# Swapping side chains on a nanobody against the Still life WH1 domain

The target is the WH1 domain of Drosophila melanogaster Protein still life, isoform SIF type 1: RRDGHLLSSFRLWAEVFHVSASGAGTVKWQQVSEDLVPVNITCIQDSPECIFHITAYNSQVDKILDVRLVQPGTRIGQASECFVYWKDPMTNDTWGLNFTSPIDAKQFRECCSPSFKFS

The starting binder is a nanobody of 121 residues: EVQLVESGGGVVQPGGSLRLSCAASGFTFREALMSWVRQAPGKGPEWVSYILSEGIAIRYADSVKGRFTISRDNSKNTLYLQMNSLRPEDTALYYCAKPESPFYDSEANLSSQGTLVTVSS

In silico complex, binder last:
């Protein structure tokens, strides 16, 4: 716990995707994880903005997801009850997570919400 | 059954504007990743823009950024491309596309037949 606020760290299992836009005209959801991987979500700053560090590694310990999600200001969308996505404004990449259950998708959205901080 | 039908192409002078529409049917449009792709005469296809939801994630190719605007109306199952400040190099067959969804049972990759945009003086 830091600075009198409860900072959270969560681990959720998901398949990791990003939107691939190739010069050959194809735009698609590209899976970057081979299967389900642990996705770590850590609140690393809570003032003046909330910053959530979201990371994941493949089985070879290569980092396949390493982004910062800033709140307020990042809208998190949902393409199915288990699939959430957001745009990283710093890189313009669009990331998606396909969770194993609607409960985990909901928890991700709540954990990364501007109102998530315990207060 | 499943269809993407685009319209709005035509001949314009450099600096002109056109608005393309893509009517979608036969699939769940609301949260689908949708894109515009173009193919200039004698060249390979080039992605132009994509959109998720009504603006949560939008991206443009560098060649069109600041001039083109992608949007969608999920209540009408319609995708749009507003093209401003058109240049001769924007001359191409424009078509809309929906990739296969990774979520559940696969939806097929879909693309429209295309609408021709010609920018000439």
């Amino acid at each position: 716990r830091r600075d009198g606020h409860l900072l959270s760290s969560f681990r959720l299992w998901a398949e990791v995707f990003h939107v691939s836009a190739s010069g050959a005209g194809t735009v698609k959801w590209q899976q970057v994880s081979e299967d389900l991987v642990p996705v770590n979500i850590t609140c690393i700053q809570d003032s003046p903005e909330c910053i959530f560090h979201i990371t994941a590694y493949n089985s070879q310990v290569d980092k396949i997801l390493d982004v910062r999600l800033v709140q307020p200001g990042t809208r998190i969308g949902q393409a199915s009850e288990c699939f959430v996505y957001w745009k990283d404004p710093m890189t313009n990449d669009t990331w998606g997570l396909n969770f194993t259950s609607p409960i985990d998708a909901k928890q991700f959205r709540e954990c990364c919400s501007p109102s998530f901080k315990f207060s | 059954e499943v269809q993407l039908v685009e319209s709005g192409g035509g001949v314009v002078q450099p600096g002109g504007s056109l608005r393309l529409s893509c009517a979608a049917s036969g699939f769940t449009f609301r949260e689908a990743l949708m894109s515009w792709v173009r193919q200039a005469p004698g060249k390979g296809p080039e992605w132009v823009s994509y959109i998720l939801s009504e603006g949560i994630a939008i991206r443009y190719a560098d060649s069109v950024k600041g001039r083109f605007t992608i949007s969608r109306d999920n209540s009408k199952n319609t995708l749009y491309l507003q093209m401003n400040s058109l240049r001769p190099e924007d001359t191409a067959l424009y078509y809309c596309a929906k990739p296969e969804s990774p979520f559940y049972d696969s939806e097929a990759n879909l693309s429209s037949q295309g609408t021709l945009v010609t920018v000439s003086s």

The site is mostly β-strand. One part holds target V19, V27 and W29, next to a small loop at G23 and A24. Another holds target A79, F83 and Y85, along with the charged R75, K87 and D93.

Numbering is sequential along each chain and follows no antibody scheme. Every structure here, and every gain, loss or tie, is computed rather than measured. Each trial makes one swap in the current lead, which at first is the starting nanobody.

## 1. What does I56L do?

It brings a large predicted loss. Binder I56 rests against target R75 and Y85, but with leucine the model cannot place the nanobody reliably. The two side chains are isomers, so shape, perhaps isoleucine's branch near the backbone, seems to matter beyond greasiness.

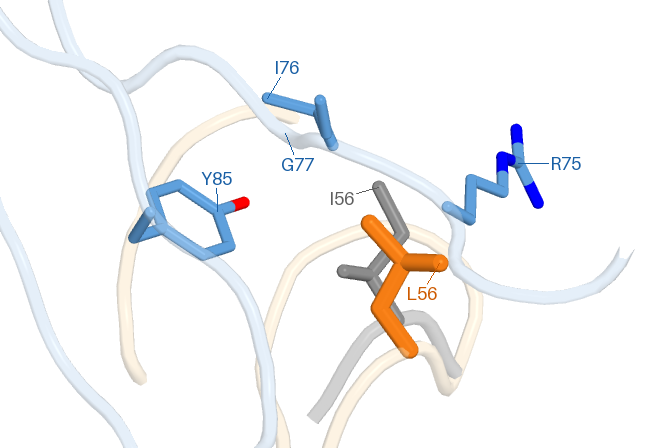
I56L beside target R75 and Y85, with the old side chain gray, the new one orange and target residues blue. In every panel, a dashed line is a polar contact in that particular model; the text counts only contacts that most of the models share.

## 2. How does A57L fare?

The variant is a far poorer predicted binder. Binder A57 lies against target T94, and leucine leaves no dependable docking. There may be room here for a methyl group but little more.

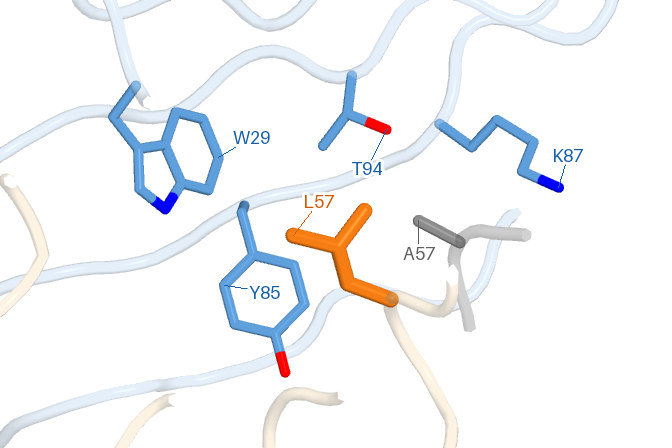
A57L with target W29, Y85, K87 and T94.

## 3. What comes of Y104N?

This swap is expected to help, and it joins the current lead. Binder Y104 only grazes target S80, while asparagine makes no lasting contact. Shedding a large, mostly idle ring may be useful, though the contacts do not explain the gain.

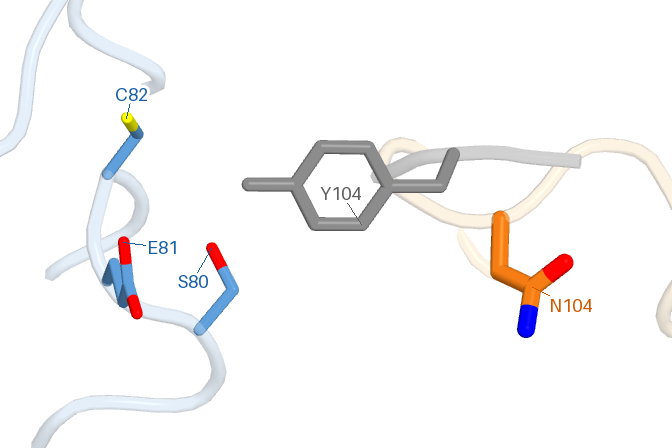
Y104N near target S80, E81 and C82.

## 4. Does S35I change the prediction?

It gives a slight predicted loss, so serine stays. Both side chains meet target V27, but with isoleucine the nearby binder L33 loses touch with target V19 and V27. Hydrogen bonds shift too: binder E31, for example, trades target Y85 for the backbone of A79. The added bulk may nudge its neighbor out of place.

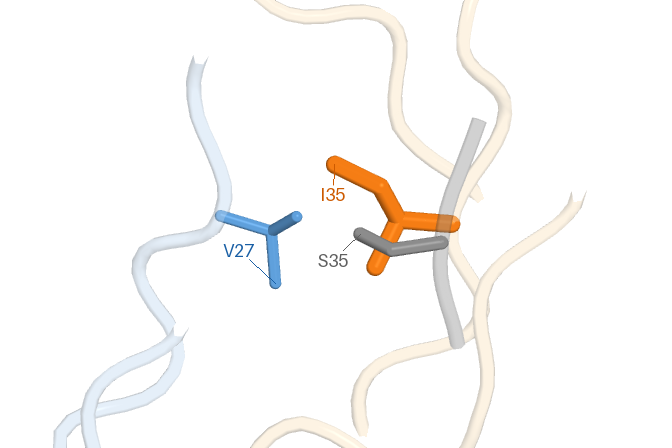
S35I next to target V27.

## 5. What happens with S53G?

The nanobody is more likely to bind, by the model, and the current lead becomes S53G/Y104N. Serine and glycine alike just brush target Y85, so no new contact accounts for this. Glycine takes less space and allows more backbone angles, which might let the binder loop settle more comfortably.

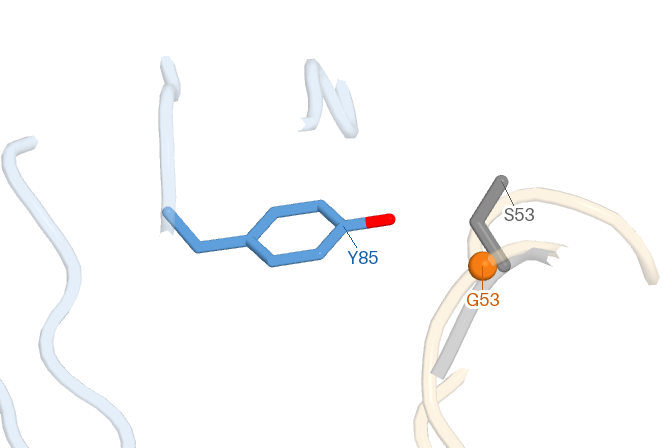
S53G near target Y85.

## 6. What is the effect of P102L?

It is expected to hurt badly. In the current lead, binder P102 nestles among target F17, W29 and F83, whereas the leucine variant has no trustworthy placement. Proline stacks well against aromatic rings and stiffens its own loop, and the swap probably sacrifices one or both benefits.

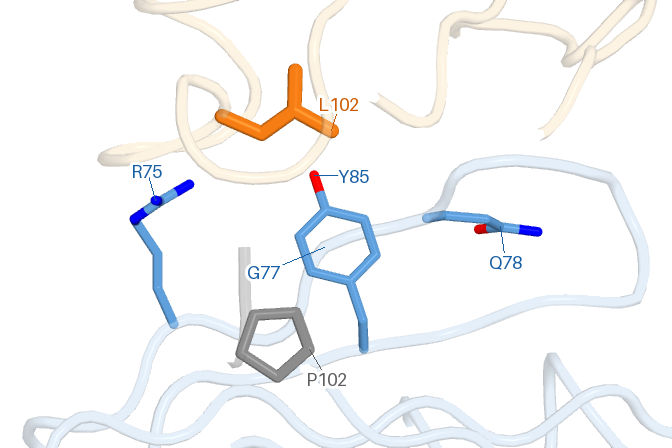
P102L with target R75, G77, Q78 and Y85, the old binder overlaid on the new pose.

## 7. How does I56W compare?

The result is a predicted loss. Tryptophan keeps isoleucine's contacts with target R75 and Y85 and also reaches G77, while binder E54 gains a salt bridge to target R75. However, binder Y50 loses its hydrogen bond to target T94, and binder A57 and R59 lose contact with target T94 and N92, respectively. The big ring may gain local contact at the expense of the adjoining patch.

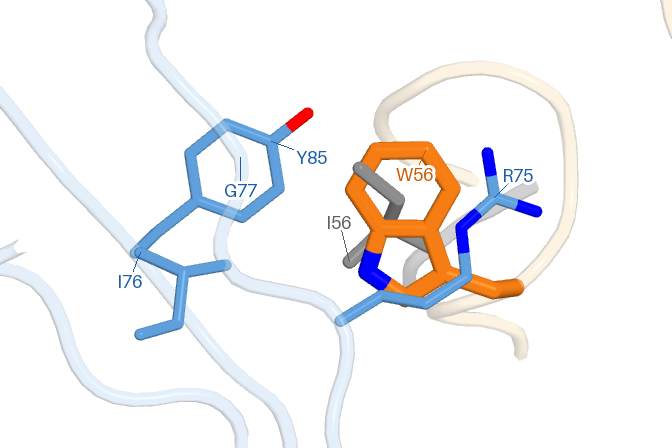
I56W with target R75, I76, G77 and Y85.

## 8. What does S35W do?

By the model, binding becomes much less likely. Binder S35 fits against target V27, but tryptophan leaves the complex without a convincing arrangement. Given the milder cost of isoleucine, this suggests a tight space where the penalty grows with size.

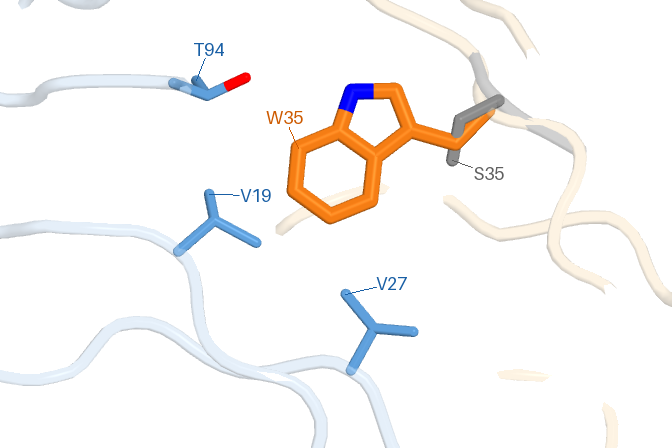
S35W with target V19, V27 and T94, the old binder overlaid on the new pose.

## 9. Does L52F make a difference?

Predicted binding is about level, and the current lead keeps leucine. Binder L52 touches target W29 and Y85, and phenylalanine extends that reach to A79 and F83. Meanwhile, binder E31 loses contact with target A79, and binder P45 loses its backbone hydrogen bond to target G25. A ring suits these aromatic surroundings, but the gains and losses appear to cancel.

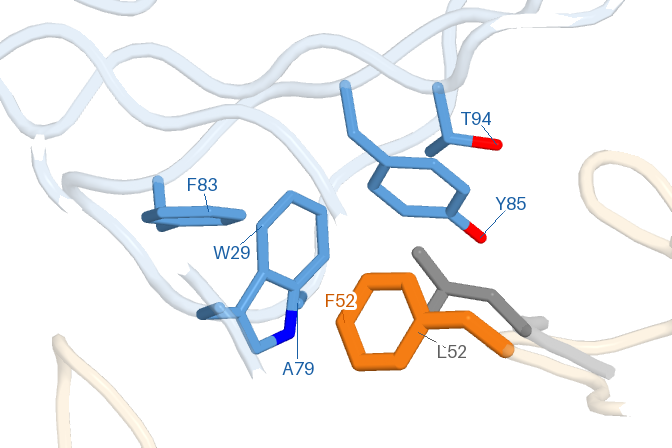
L52F among target W29, A79, F83 and Y85.

## 10. What about L52A?

Alanine makes a poorer predicted binder. It still reaches target Y85 but no longer W29, and new hydrogen bonds from binder W47 to the target backbone at A21 and S22 do not make up the difference. Position 52 seems to need enough hydrocarbon to span both rings.

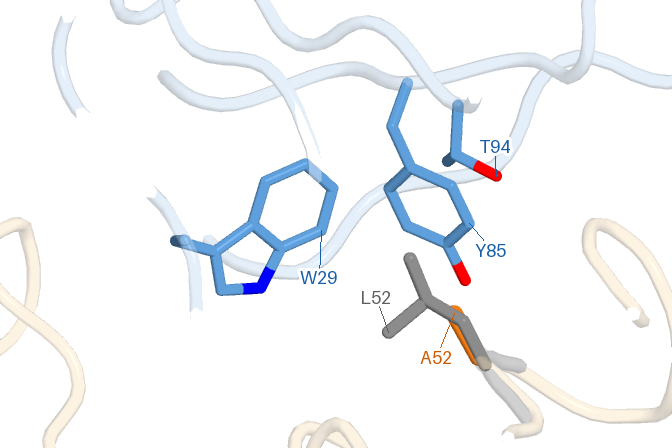
L52A with target W29, Y85 and T94.

## 11. How does L33D fare?

The predicted loss is large. Binder L33 sits against target V19, V27, K28 and W29, and with aspartate the model finds no reliable binding mode. Although target K28 is positive, the patch is largely nonpolar, so burying a charge there is probably costly.

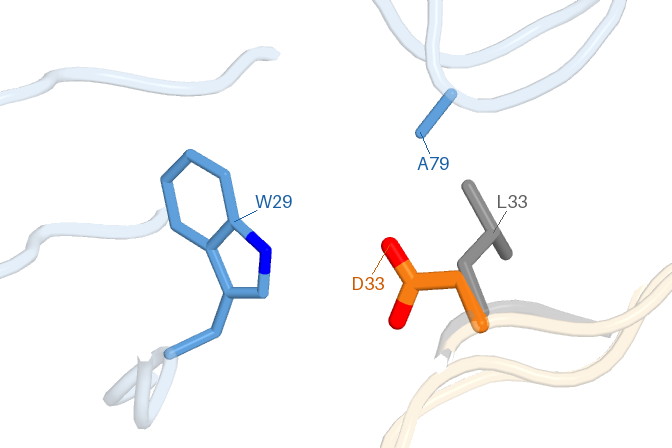
L33D with target W29 and A79, the old binder overlaid on the new pose.

## 12. What comes of I56Y?

This swap is expected to hurt. Like isoleucine, tyrosine meets target R75 and Y85, and it adds contact with I76 and G77 plus a hydrogen bond to R75. Yet the salt bridge from binder R59 to target D93 disappears, as do the hydrogen bonds from binder P45 and Y50 to target G25 and T94. As with tryptophan, a larger ring seems to unsettle the wider fit.

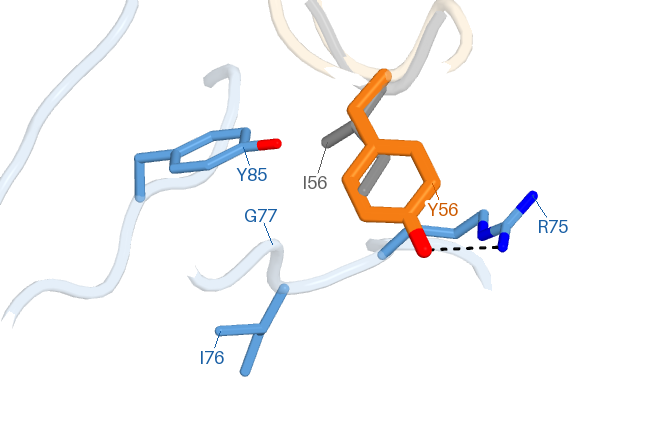
I56Y with target R75, I76, G77 and Y85.

## 13. What happens with L52I?

It yields a slight predicted gain, making the current lead L52I/S53G/Y104N. Isoleucine spans target W29 and Y85 just as leucine does. Its branching may fit the rings a little better, but the unchanged partners offer no clear explanation.

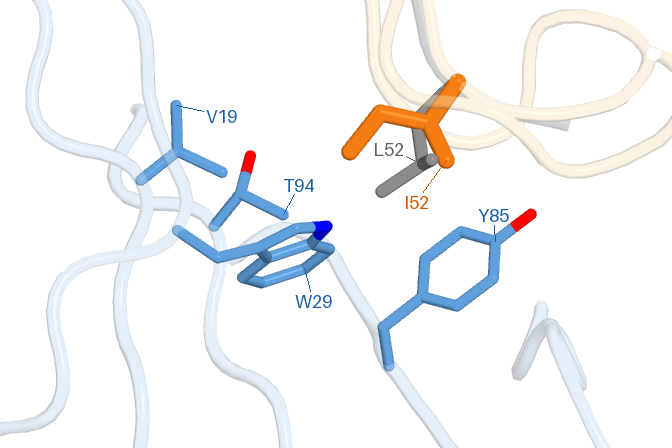
L52I with target V19, W29, Y85 and T94.

## 14. What is the effect of G53W?

The variant is a much poorer predicted binder. Where glycine hardly reaches target Y85, tryptophan leans on target R75 and G77. Elsewhere, binder L33 parts from target W29, and binder P45 and Y50 lose their hydrogen bonds to target G25 and T94. Bulk here may shift the whole nanobody, which also fits glycine's advantage over serine.

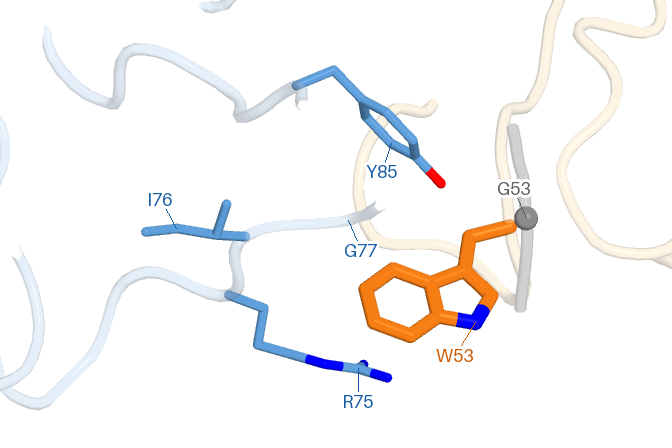
G53W with target R75, I76, G77 and Y85.

## 15. How does I56G compare?

The model rates it less likely to bind. Removing the side chain gives up target R75 and Y85, leaving position 56 without a stable partner. Binder E31 gains a salt bridge to target R75, but binder V37 and P99 slip away from target G25 and V27, respectively. Isoleucine evidently does more than avoid crowding, and may help hold the interface in register.

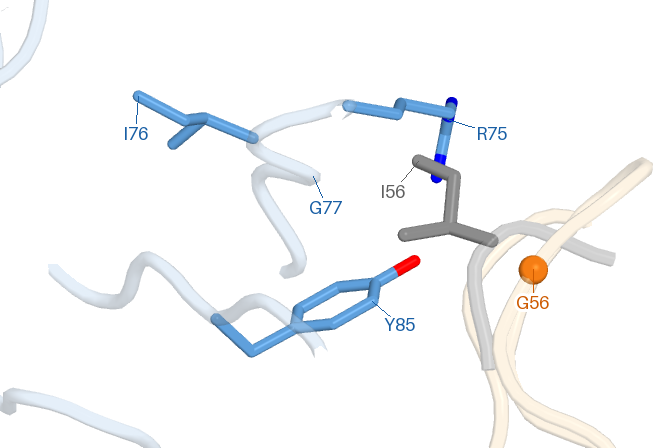
I56G with target R75, I76, G77 and Y85.

## 16. What does I52Y do?

It produces a predicted loss. Tyrosine keeps isoleucine's contacts with target W29 and Y85 and adds A79 and F83, as phenylalanine does. The losses are similar too, but this time binder E31 also gives up its hydrogen bond to target Y85. Since phenylalanine ties with leucine, the hydroxyl may be the liability, although tyrosine faces a slightly better lead.

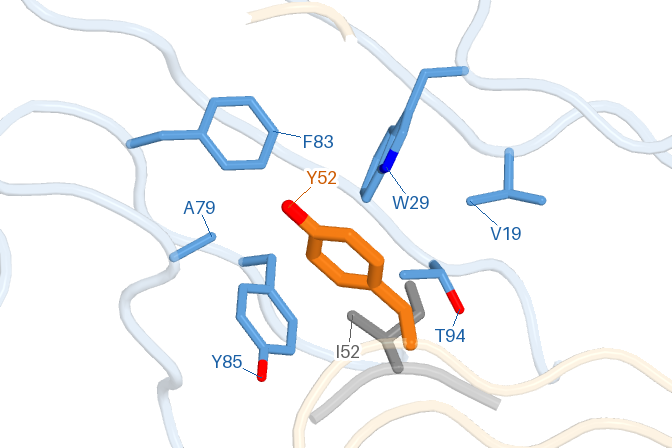
I52Y among target W29, A79, F83 and Y85.

## 17. Does S35M change the prediction?

Methionine is expected to hurt. It touches target V27 as serine does, but binder L33 loses target K28 and W29, and binder V37 loses target G25. Every larger residue tried at position 35 falls short of serine, which points to crowding.

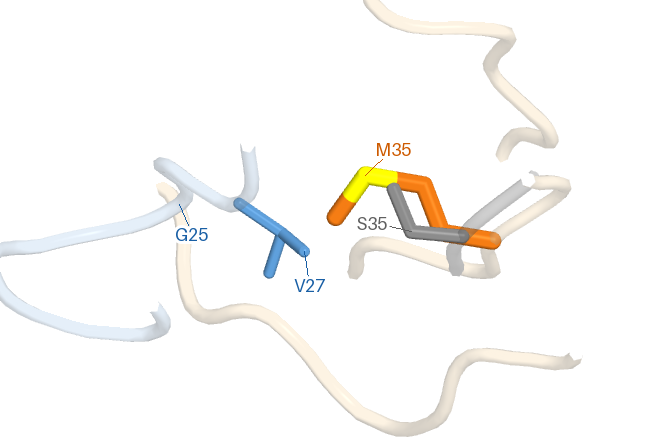
S35M next to target G25 and V27.

## 18. How does L33M fare?

It makes a poorer predicted binder. Methionine retains leucine's contacts with target V19, V27, K28 and W29, yet binder E31 loses its hold on target A79 and Y85, and binder V37 leaves target G25. Staying nonpolar costs less than adding a charge, but leucine's compact, branched shape may seat the surrounding residues better.

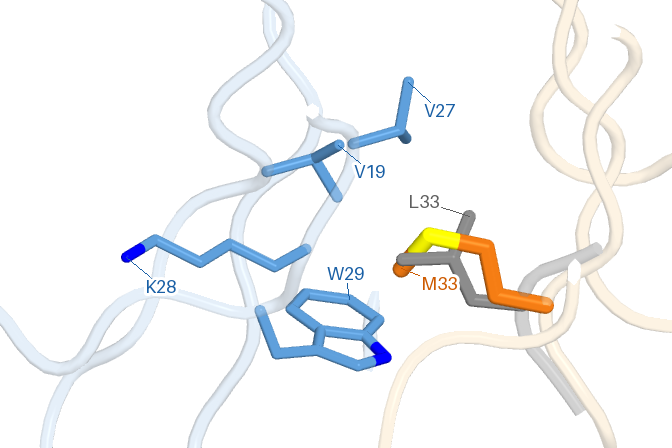
L33M with target V19, V27, K28 and W29.

## The resulting design

The best design overall is L52I/S53G/Y104N, a far better predicted binder than the start, with a confidently modelled interface.

Its sequence is: EVQLVESGGGVVQPGGSLRLSCAASGFTFREALMSWVRQAPGKGPEWVSYIIGEGIAIRYADSVKGRFTISRDNSKNTLYLQMNSLRPEDTALYYCAKPESPFNDSEANLSSQGTLVTVSS

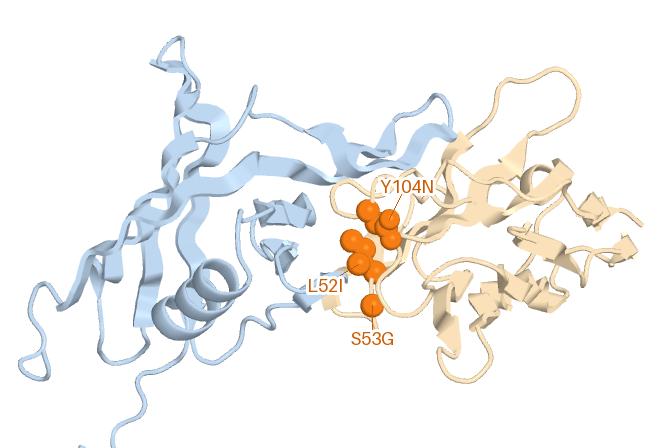
The whole final complex, with the target pale blue, the binder pale orange and the side chains changed by L52I/S53G/Y104N as orange spheres.

## What this target wants from a binder

The predictions favor a closely fitted nonpolar core. Binder L33 covers the target patch around V19, V27 and W29, and binder P102 sits among target F17, W29 and F83. Binder position 52 needs a hydrophobic side chain spanning target W29 and Y85, with isoleucine narrowly preferred. At binder position 56, against target R75 and Y85, isoleucine beats every replacement tried, even leucine.

Around that core, the predictions favor small binder residues: serine at 35, glycine at 53 and alanine at 57. Asparagine is preferred to tyrosine at 104, where there is little contact to lose. The modelled interface also has hydrogen bonds from binder E31, P45 and Y50 to target Y85, G25 and T94, respectively, and a salt bridge from binder R59 to target D93, though no swap tests these directly.

By the model, the things to avoid are a negative charge at binder position 33, bulk at 35, 53 or 57, and leucine in place of P102. Extra contact at one position is a poor guide here, because the larger side chains that touch more of the target repeatedly cost contacts elsewhere.